# A nanobody interface with asparaginyl-tRNA synthetase

The target was asparaginyl-tRNA synthetase from Gammaproteobacteria, possibly a single domain of it.

Target sequence: MSVVPVADVLQGRVAVDSEVTVRGWVRTRRDSKAGISFLAVYDGSCFDPVQAVINNSLPNYNEDVLRLTTGCSVIVTGKVVASPGQGQSFEIQATTVEVTGWVEDPDNLSDGGKTPQYRISA

Starting nanobody (VHH), numbered sequentially along the chain: QLQLVESGGGLVQAGGSLRLSCTASGSTGKMGWFRQGPGKEREFVAVIEVSDGFAYYVDSVKGRFTISRDNAKNTLYLQMNSLKSEDTAVYYCAAQLTTSLSDPIYWGKGTRVTVSS

Predicted complex (target, then binder):
């Protein structure tokens, strides 16, 4: 329904099963052999990124999701659910992933070492 | 039990600069800064991952604040430039121990920064 900060998802301020959009940058991507990718997305609102769970059935999975590296800018829409794993109370089951910026030099993406990162916002 | 000790807070005029320090009593995997302004909840400011130096910031401080770490001294820094009155807060050092998918956050006692107009 609306664009929310990552902090609001992780702090439980968004109702479980509601659809939300987060805008941010990729911290990591981890791919499983079960055809699911886990995308950590940060937006500068809090200490931790939120995990987005992405099924390989997304139309742009092979063309976009599998090419994501640290620092790419993304817009993720999906359903907020309770996370069964360690590290987070909530995660996003992604229904869309839009890439709004690709990274040309992924080895040099830290805000602490190099400024600036732009953020695609409304 | 990890202990975090902040220093470097003080009174500074708007437009000025200040550097905060935080020394950790042991190894850390992720460190950062939070702040709590008058009448506000504690808010995220910046975080750095120790292994590769990856860092990010709350939007309101991007371009003005720089987080960094001296690994040999186990010390975290926050360089605050172009300070504004809304940066007035108690600044807290925060850390997680290592590579665990989740660790509790350890907190320092805080150091006060006052930005006068």
């Amino acid at each position: 329904m609306s664009v929310v900060p990552v902090a609001d998802v992780l702090q439980g301020r968004v109702a479980v099963d509601s659809e939300v959009t987060v805008r941010g940058w990729v911290r990591t991507r981890r791919d499983s052999k079960a055809g699911i990718s886990f995308l950590a997305v940060y937006d500068g609102s809090c200490f931790d990124p939120v995990q987005a769970v992405i099924n390989n059935s997304l139309p742009n999975y092979n063309e976009d999701v599998l090419r994501l590296t640290t620092g790419c800018s993304v817009i993720v829409t999906g359903k907020v659910v309770a996370s069964p794993g360690q590290g987070q109370s909530f995660e996003i089951q992604a229904t869309t992933v839009e890439v709004t910026g690709w990274v040309e030099d992924p080895d040099n993406l830290s805000d602490g070492g190099k400024t600036p990162q732009y953020r695609i916002s409304a | 039990q990890l202990q975090l000790v902040e220093s470097g807070g003080g009174l500074v005029q708007a437009g000025g600069s200040l550097r905060l320090s935080c020394t950790a009593s042991g190894s850390t995997g992720k460190m950062g800064w939070f702040r709590q302004g008058p009448g506000k909840e504690r808010e995220f400011v910046a975080v750095i991952e120790v292994s590769d130096g990856f860092a990010y910031y709350v939007d309101s401080v991007k371009g003005r604040f720089t987080i960094s770490r001296d690994n040999a001294k186990n010390t975290l820094y926050l360089q605050m430039n172009s300070l504004k009155s809304e940066d007035t807060a108690v600044y807290y050092c925060a850390a997680q121990l290592t590579t665990s998918l989740s660790d509790p956050i350890y907190w320092g006692k805080g150091t006060r920064v006052t930005v006068s107009s």

Every structure and effect described here was computed, and none was measured.

## Around target Arg27 and Phe47

The first step combined D52L/L101T. In the starting nanobody, which served as the initial working design, Asp52 formed a salt bridge with target Arg27, while Leu101 had no lasting contact with the target. The pair was predicted to leave the binder holding the target less tightly, and was dropped. No reliable bound structure emerged. Leucine cannot pair with arginine's charge, so the missing salt bridge was a plausible cause, although the two substitutions were not separated.

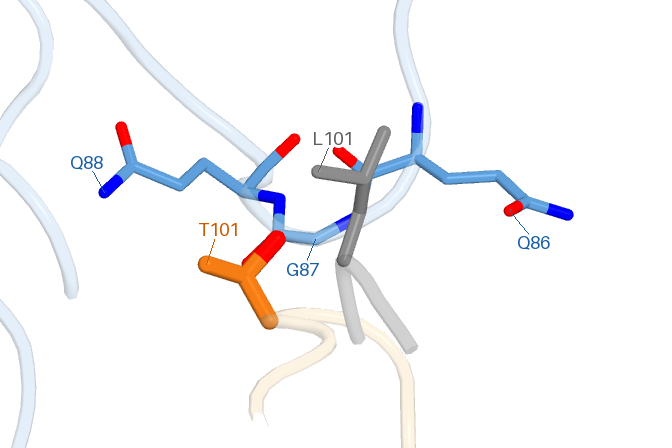
L101T overlaid on the earlier pose near target Gln86, Gly87 and Gln88, with the old side chain gray, the new one orange and target residues blue. Dashes in these pictures mark polar contacts in a single prediction; the text counts only contacts that most of the models share.

A94W replaced a binder alanine that only grazed target Phe47. The predicted outcome was a large loss of affinity, and alanine stayed. The variant could not be placed on the target with any certainty. A light contact need not mean spare room, and the indole probably crowded either the target ring or the binder residues around it.

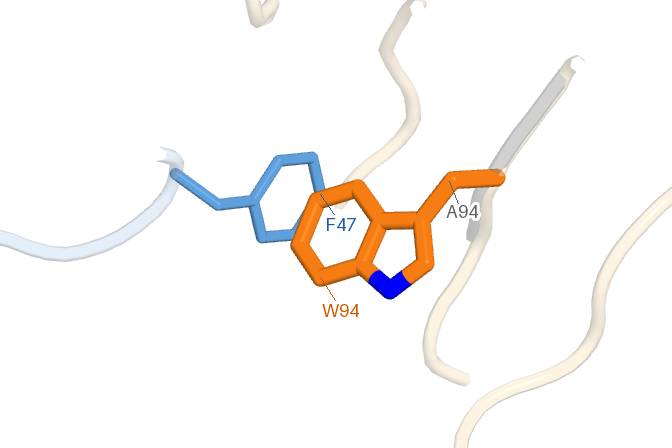
A94W overlaid on the earlier pose beside target Phe47.

F54D/A55D put carboxylates at adjacent binder positions. Phe54 had rested against target Arg27, Tyr42 and Thr70, and Ala55 had brushed target Ser110 and Asp111. Following the change, the binder was expected to bind more weakly, and the pair was set aside. Its bound arrangement was uncertain. Removing the aromatic surface may have cost packing, and negative charge near target Asp111 may have added repulsion.

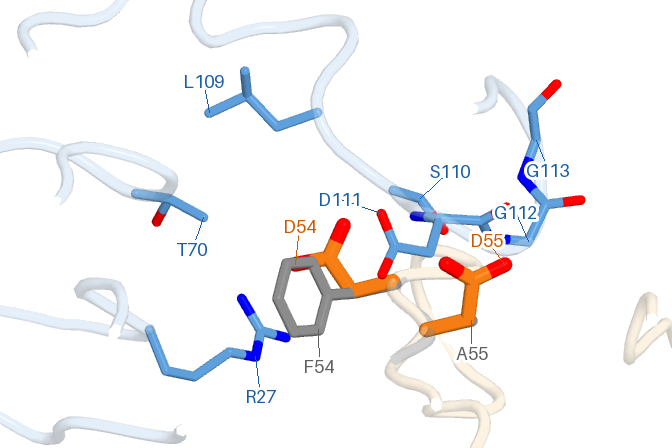
F54D/A55D overlaid on the earlier pose near target Arg27, Thr70, Ser110 and Asp111.

## Target Tyr42 and its neighbours

K30R/Y56Q altered binder residues that both met the target loop carrying Phe47. Lys30 lay against that ring and formed a salt bridge with target Asp48. Tyr56 packed against target Tyr42 and Gly44 and hydrogen-bonded to the backbone of target Cys46 and Phe47. The change decreased the binder's predicted affinity and was not kept. No dependable contacts could be assigned. Because arginine preserved the charge, loss of the tyrosine ring seemed the likelier cause, though either substitution could have contributed.

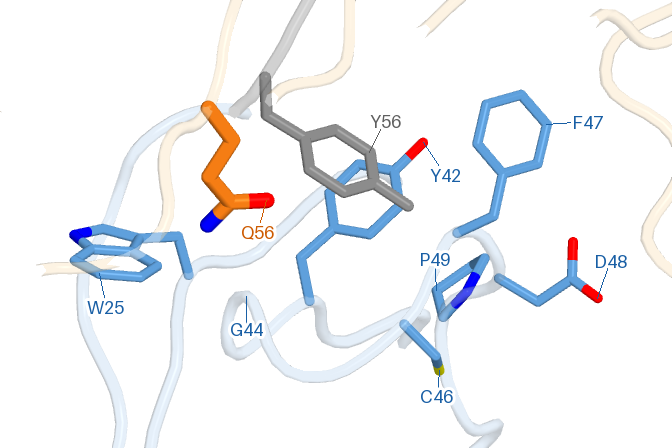
Y56Q among target Tyr42, Gly44, Cys46 and Phe47.

Y56R changed only the binder tyrosine that spanned target Tyr42 and the loop backbone. Against the target, this form was predicted to perform far worse than the working design, which kept Tyr56. The modelling produced no convincing complex. Arginine can donate hydrogen bonds, but its flexible, charged chain presumably could not stand in for a rigid ring that packs and positions a hydroxyl at once.

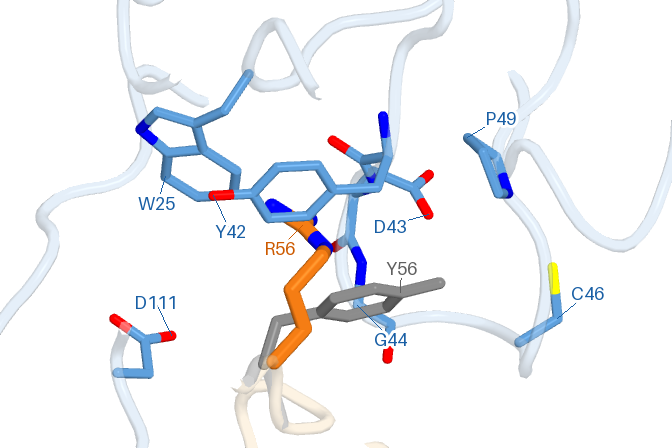
Y56R overlaid on the earlier pose near target Trp25, Tyr42, Gly44 and Cys46.

F54T/A55T returned to binder Phe54, seated on target Arg27, Tyr42 and Thr70, and to binder Ala55, at the fringe of target Ser110 and Asp111. The threonines were expected to leave the binder less tightly bound, and neither was retained. How the variant would sit remained unresolved. Since threonine is neutral, added charge was apparently not required for a loss at these positions. The missing ring offered an explanation common to both pairs.

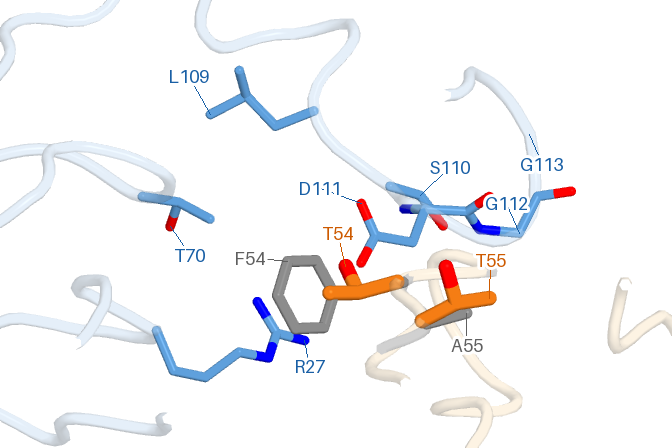
F54T/A55T overlaid on the earlier pose near target Arg27, Thr70, Ser110 and Asp111.

F54I replaced the same ring, with its contacts to target Arg27, Tyr42 and Thr70, while leaving binder Ala55 alone. The prediction was a loss of affinity, so phenylalanine remained. There was no trustworthy structure to inspect, but the single substitution suggested that hydrophobicity was insufficient. A flat aromatic face can lie against arginine and tyrosine in a way that branched isoleucine cannot.

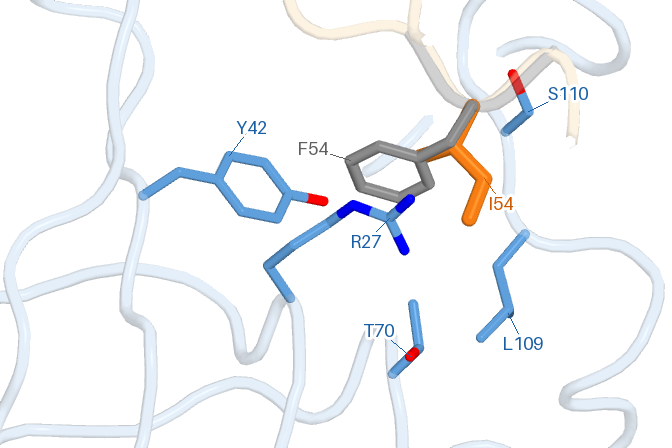
F54I overlaid on the earlier pose beside target Arg27, Tyr42 and Thr70.

## The target's Phe47 loop and the Arg27 patch

K30I/L101Y exchanged binder Lys30, the partner of target Phe47 and Asp48, together with binder Leu101, which had no regular partner. After these substitutions, computed binding was much weaker, and both were discarded. The variant had no well-defined position on the target. Isoleucine could not supply the salt bridge, a likely source of the loss, although a penalty from the tyrosine could not be excluded.

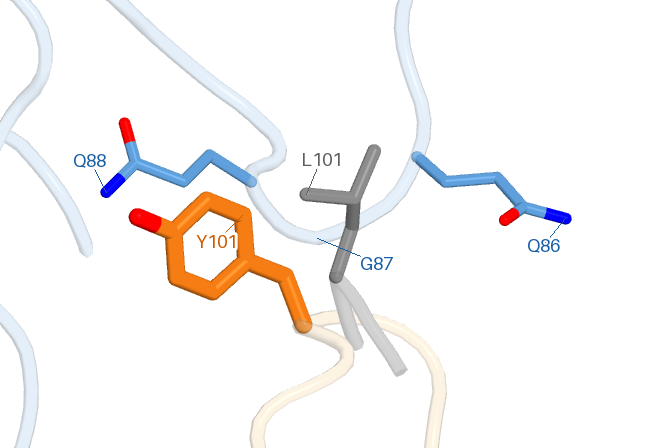
L101Y overlaid on the earlier pose near target Gln86, Gly87 and Gln88.

E49D/L97P shortened binder Glu49, which formed a salt bridge with target Arg27, and put proline in place of binder Leu97, which made no consistent target contact. The change lowered predicted affinity and was left behind. The new contacts were indeterminate. Aspartate may have reached the arginine poorly, or proline may have distorted the binder's third antigen-binding loop.

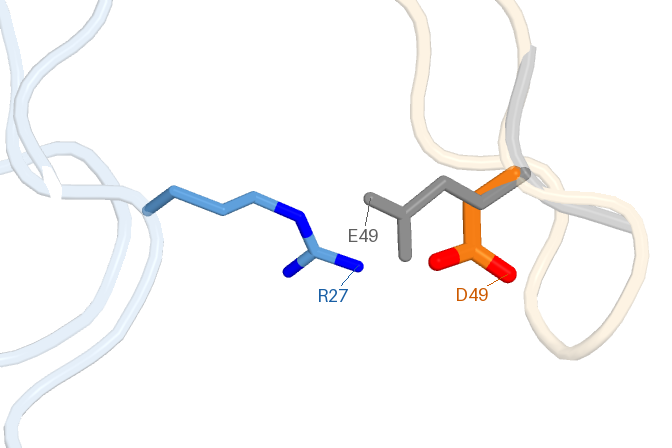
E49D overlaid on the earlier pose beside target Arg27.

V47E/L101F replaced binder Val47, which pressed against target Phe47, and the unengaged binder Leu101. This form was predicted to fare worse than the working design and was not adopted. No binding geometry could be trusted. Burying a carboxylate against a phenyl ring is generally costly, which pointed to the glutamate without isolating it.

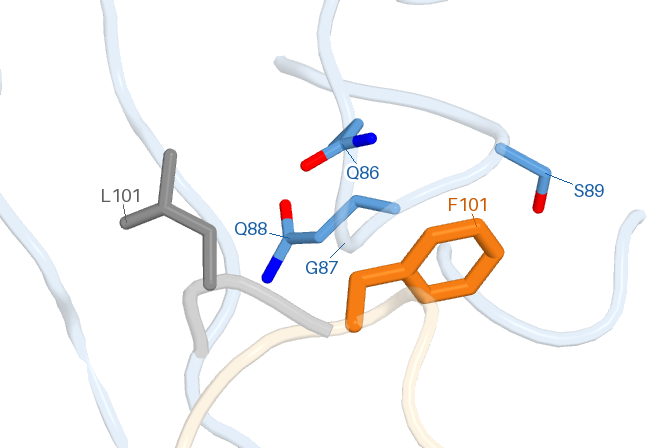
L101F overlaid on the earlier pose near target Gln86, Gly87, Gln88 and Ser89.

L101I/I105L swapped two binder side chains for their isomers. Leu101 had lacked a stable contact, whereas Ile105 had leaned on target Phe47. The pair was predicted to leave the binder gripping the target much more tightly, and it became the working design. Binder Ile101 now packed against target Leu10 and Asp48, and binder Leu105 maintained the contact with Phe47. With size and polarity unchanged, shape was the probable explanation. The added packing at 101, a closer fit at 105, or both could have been responsible.

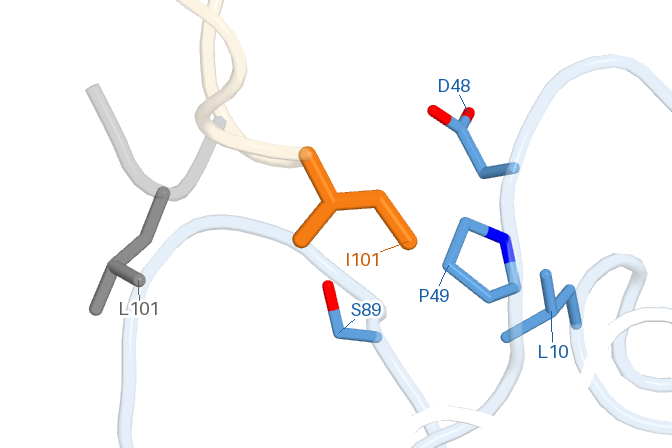
L101I with the old binder overlaid on the new pose, near target Leu10, Asp48, Pro49 and Ser89.

On that background, V47L/F54W enlarged binder Val47, which touched target Phe47, and binder Phe54, which covered target Arg27, Tyr42 and Thr70. The computed result was a large drop in affinity, and neither substitution was carried forward. No credible complex was obtained. Both positions kept their chemical class, so excess bulk at one or both was a reasonable inference.

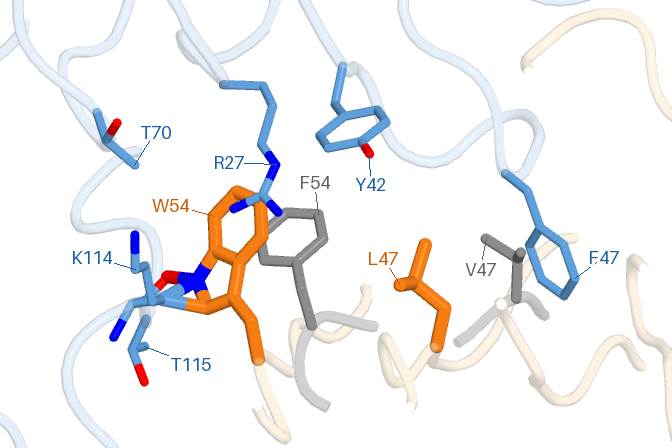
V47L/F54W with target Arg27, Tyr42, Phe47 and Thr70.

M31L/E49W changed binder Met31, in glancing contact with target Phe47, and binder Glu49, the charged partner of target Arg27. Following this step, the binder was predicted to bind more strongly, and both substitutions entered the working design. Binder Leu31 still only skimmed Phe47, while Trp49 lay against target Arg27 and Pro49. A hydrogen bond that binder Tyr56 had been making to the backbone of target Asp48 was lost.

The broad indole may have repaid the sacrificed salt bridge, since aromatic faces suit both arginine and proline, and binder Asp52 was still available to balance the charge. A contribution from Leu31 remained possible.

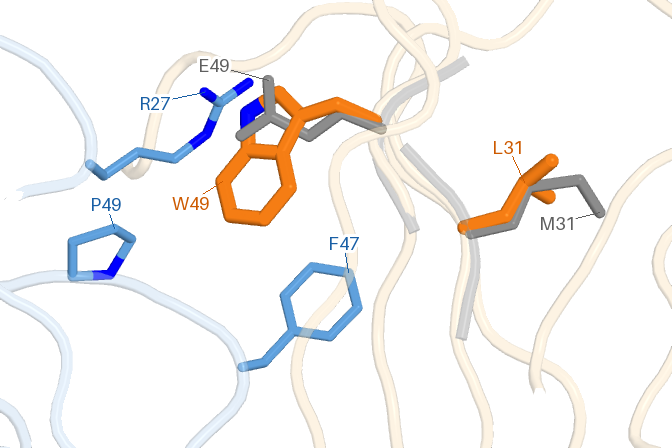
M31L/E49W with target Arg27, Phe47 and Pro49.

K30V/L105V shortened two binder residues that flanked target Phe47. In the working design, Lys30 also hydrogen-bonded to that residue's backbone and paired with target Asp48. The change sharply decreased predicted affinity and was rejected. The binder's placement became doubtful. Valine offers neither lysine's reach nor its charge, and the result echoed the earlier pair containing K30I, but reduced packing at 105 could have shared the blame.

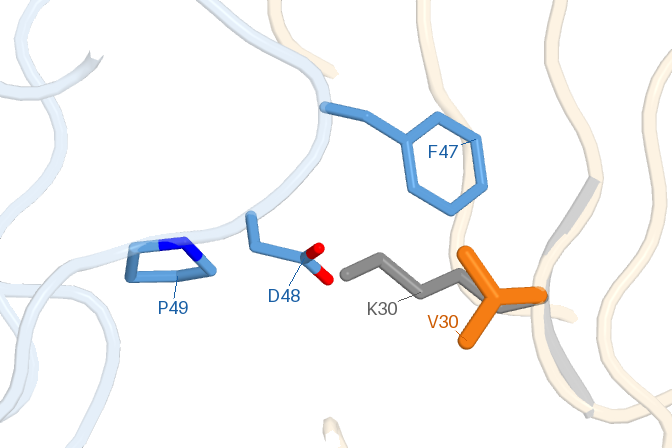
K30V overlaid on the earlier pose beside target Phe47, Asp48 and Pro49.

W49D put an acid back at binder position 49, where tryptophan had covered target Arg27 and Pro49. In the predictions this form performed far worse than the working design, so Trp49 stayed. Its contacts could not be established. Taken with the earlier variants, the result suggested that reach and surface mattered more here than negative charge alone.

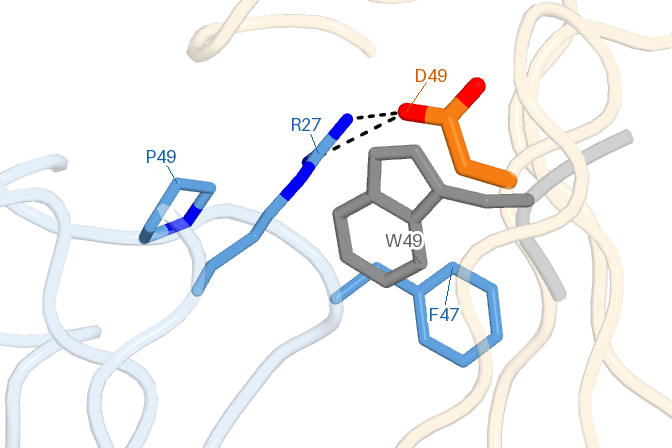
W49D with target Arg27, Phe47 and Pro49.

## Target Asp48 and the loop backbone

Q96R replaced a binder glutamine that rested on target Phe47. The substitution was expected to leave the binder more tightly bound, and it joined the working design. Binder Arg96 preserved the packing and added a salt bridge with target Asp48, while binder Tyr56 regained its hydrogen bond to the Asp48 backbone. Arginine probably suited the site as binder Lys30 did, laying a long side chain beside the ring and bringing a positive tip to the neighbouring carboxylate.

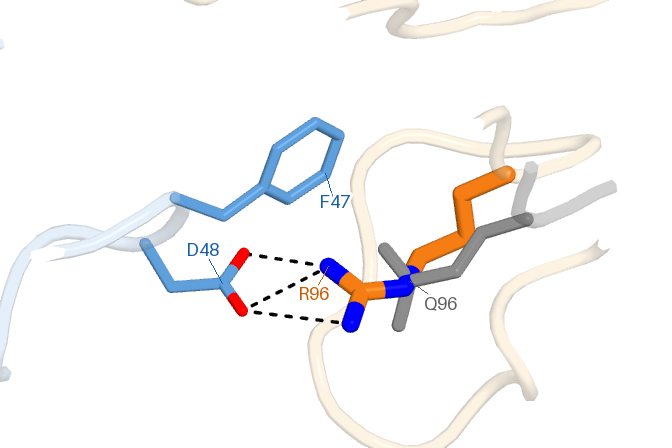
Q96R beside target Phe47 and Asp48.

Y56M removed the binder phenol that contacted target Tyr42 and Gly44 and hydrogen-bonded to the backbone of target Cys46, Phe47 and Asp48. A large loss of affinity was predicted, and tyrosine was retained. Methionine packed against target Trp25 and Tyr42 but made none of those hydrogen bonds. The binder shifted, and its Trp49 lost contact with target Pro49. Tyr56 therefore appeared to hold the wider interface in register, which nonpolar packing alone did not achieve.

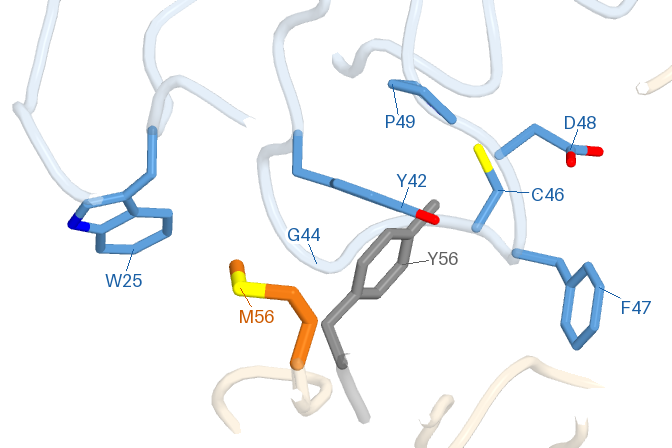
Y56M among target Trp25, Tyr42, Gly44, Cys46, Phe47 and Asp48.

G32P/Y56W changed binder Gly32, just within reach of target Phe47, along with binder Tyr56, which engaged target Tyr42, Gly44 and the loop backbone. With these substitutions, modelled binding was much weaker, and the working design stood. The variant yielded no reliable structure on the target. Tryptophan is aromatic but bulkier than tyrosine and lacks its hydroxyl, while proline could have strained the binder backbone. Either might have explained the loss.

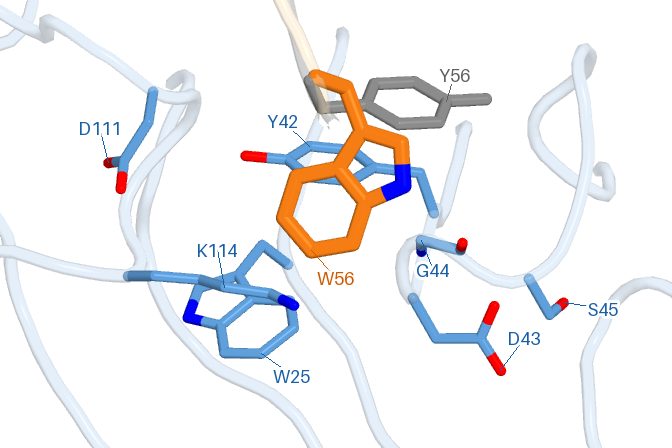
Y56W overlaid on the earlier pose near target Trp25, Tyr42, Asp43 and Gly44.

## The interface as a whole

The best design of the series carried M31L/E49W/Q96R/L101I/I105L. It was predicted to bind far better than the starting nanobody, and its interface was modelled with confidence.

Final sequence: QLQLVESGGGLVQAGGSLRLSCTASGSTGKLGWFRQGPGKEREFVAVIWVSDGFAYYVDSVKGRFTISRDNAKNTLYLQMNSLKSEDTAVYYCAARLTTSISDPLYWGKGTRVTVSS

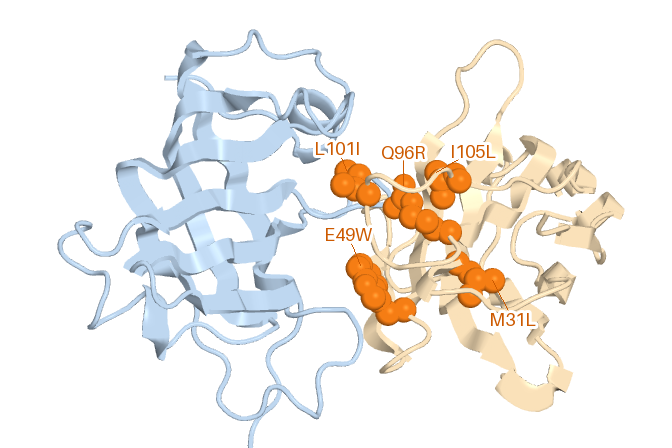
The whole final complex, with the target pale blue, the binder pale orange and the side chains that differ from the start as orange spheres.

The predictions favored a binder that enclosed target Phe47. Binder Phe34, Phe44, Val47 and Leu105 supplied nonpolar surface, while the long, positive Lys30 and Arg96 touched the ring and paired with target Asp48. Binder Ile101 extended the packing to target Leu10. At binder position 56, tyrosine was preferred to every alternative tried, apparently because it joined ring packing with hydrogen bonds to the loop backbone. Around target Arg27, the favored arrangement was aromatic side chains at binder positions 49 and 54 with an acid at 52.

Single substitutions argued against replacing binder Tyr56, and against isoleucine at 54, aspartate at 49 and tryptophan at 94. Paired substitutions, with less certainty, argued against removing the charges at binder positions 30 and 52, adding charge or bulk at 47, enlarging 54, shortening 105, or introducing proline at 32 or 97. Overall, predicted affinity was best served by snug nonpolar packing around target Phe47, with complementary charges at its edge and flat rings on the neighbouring strands.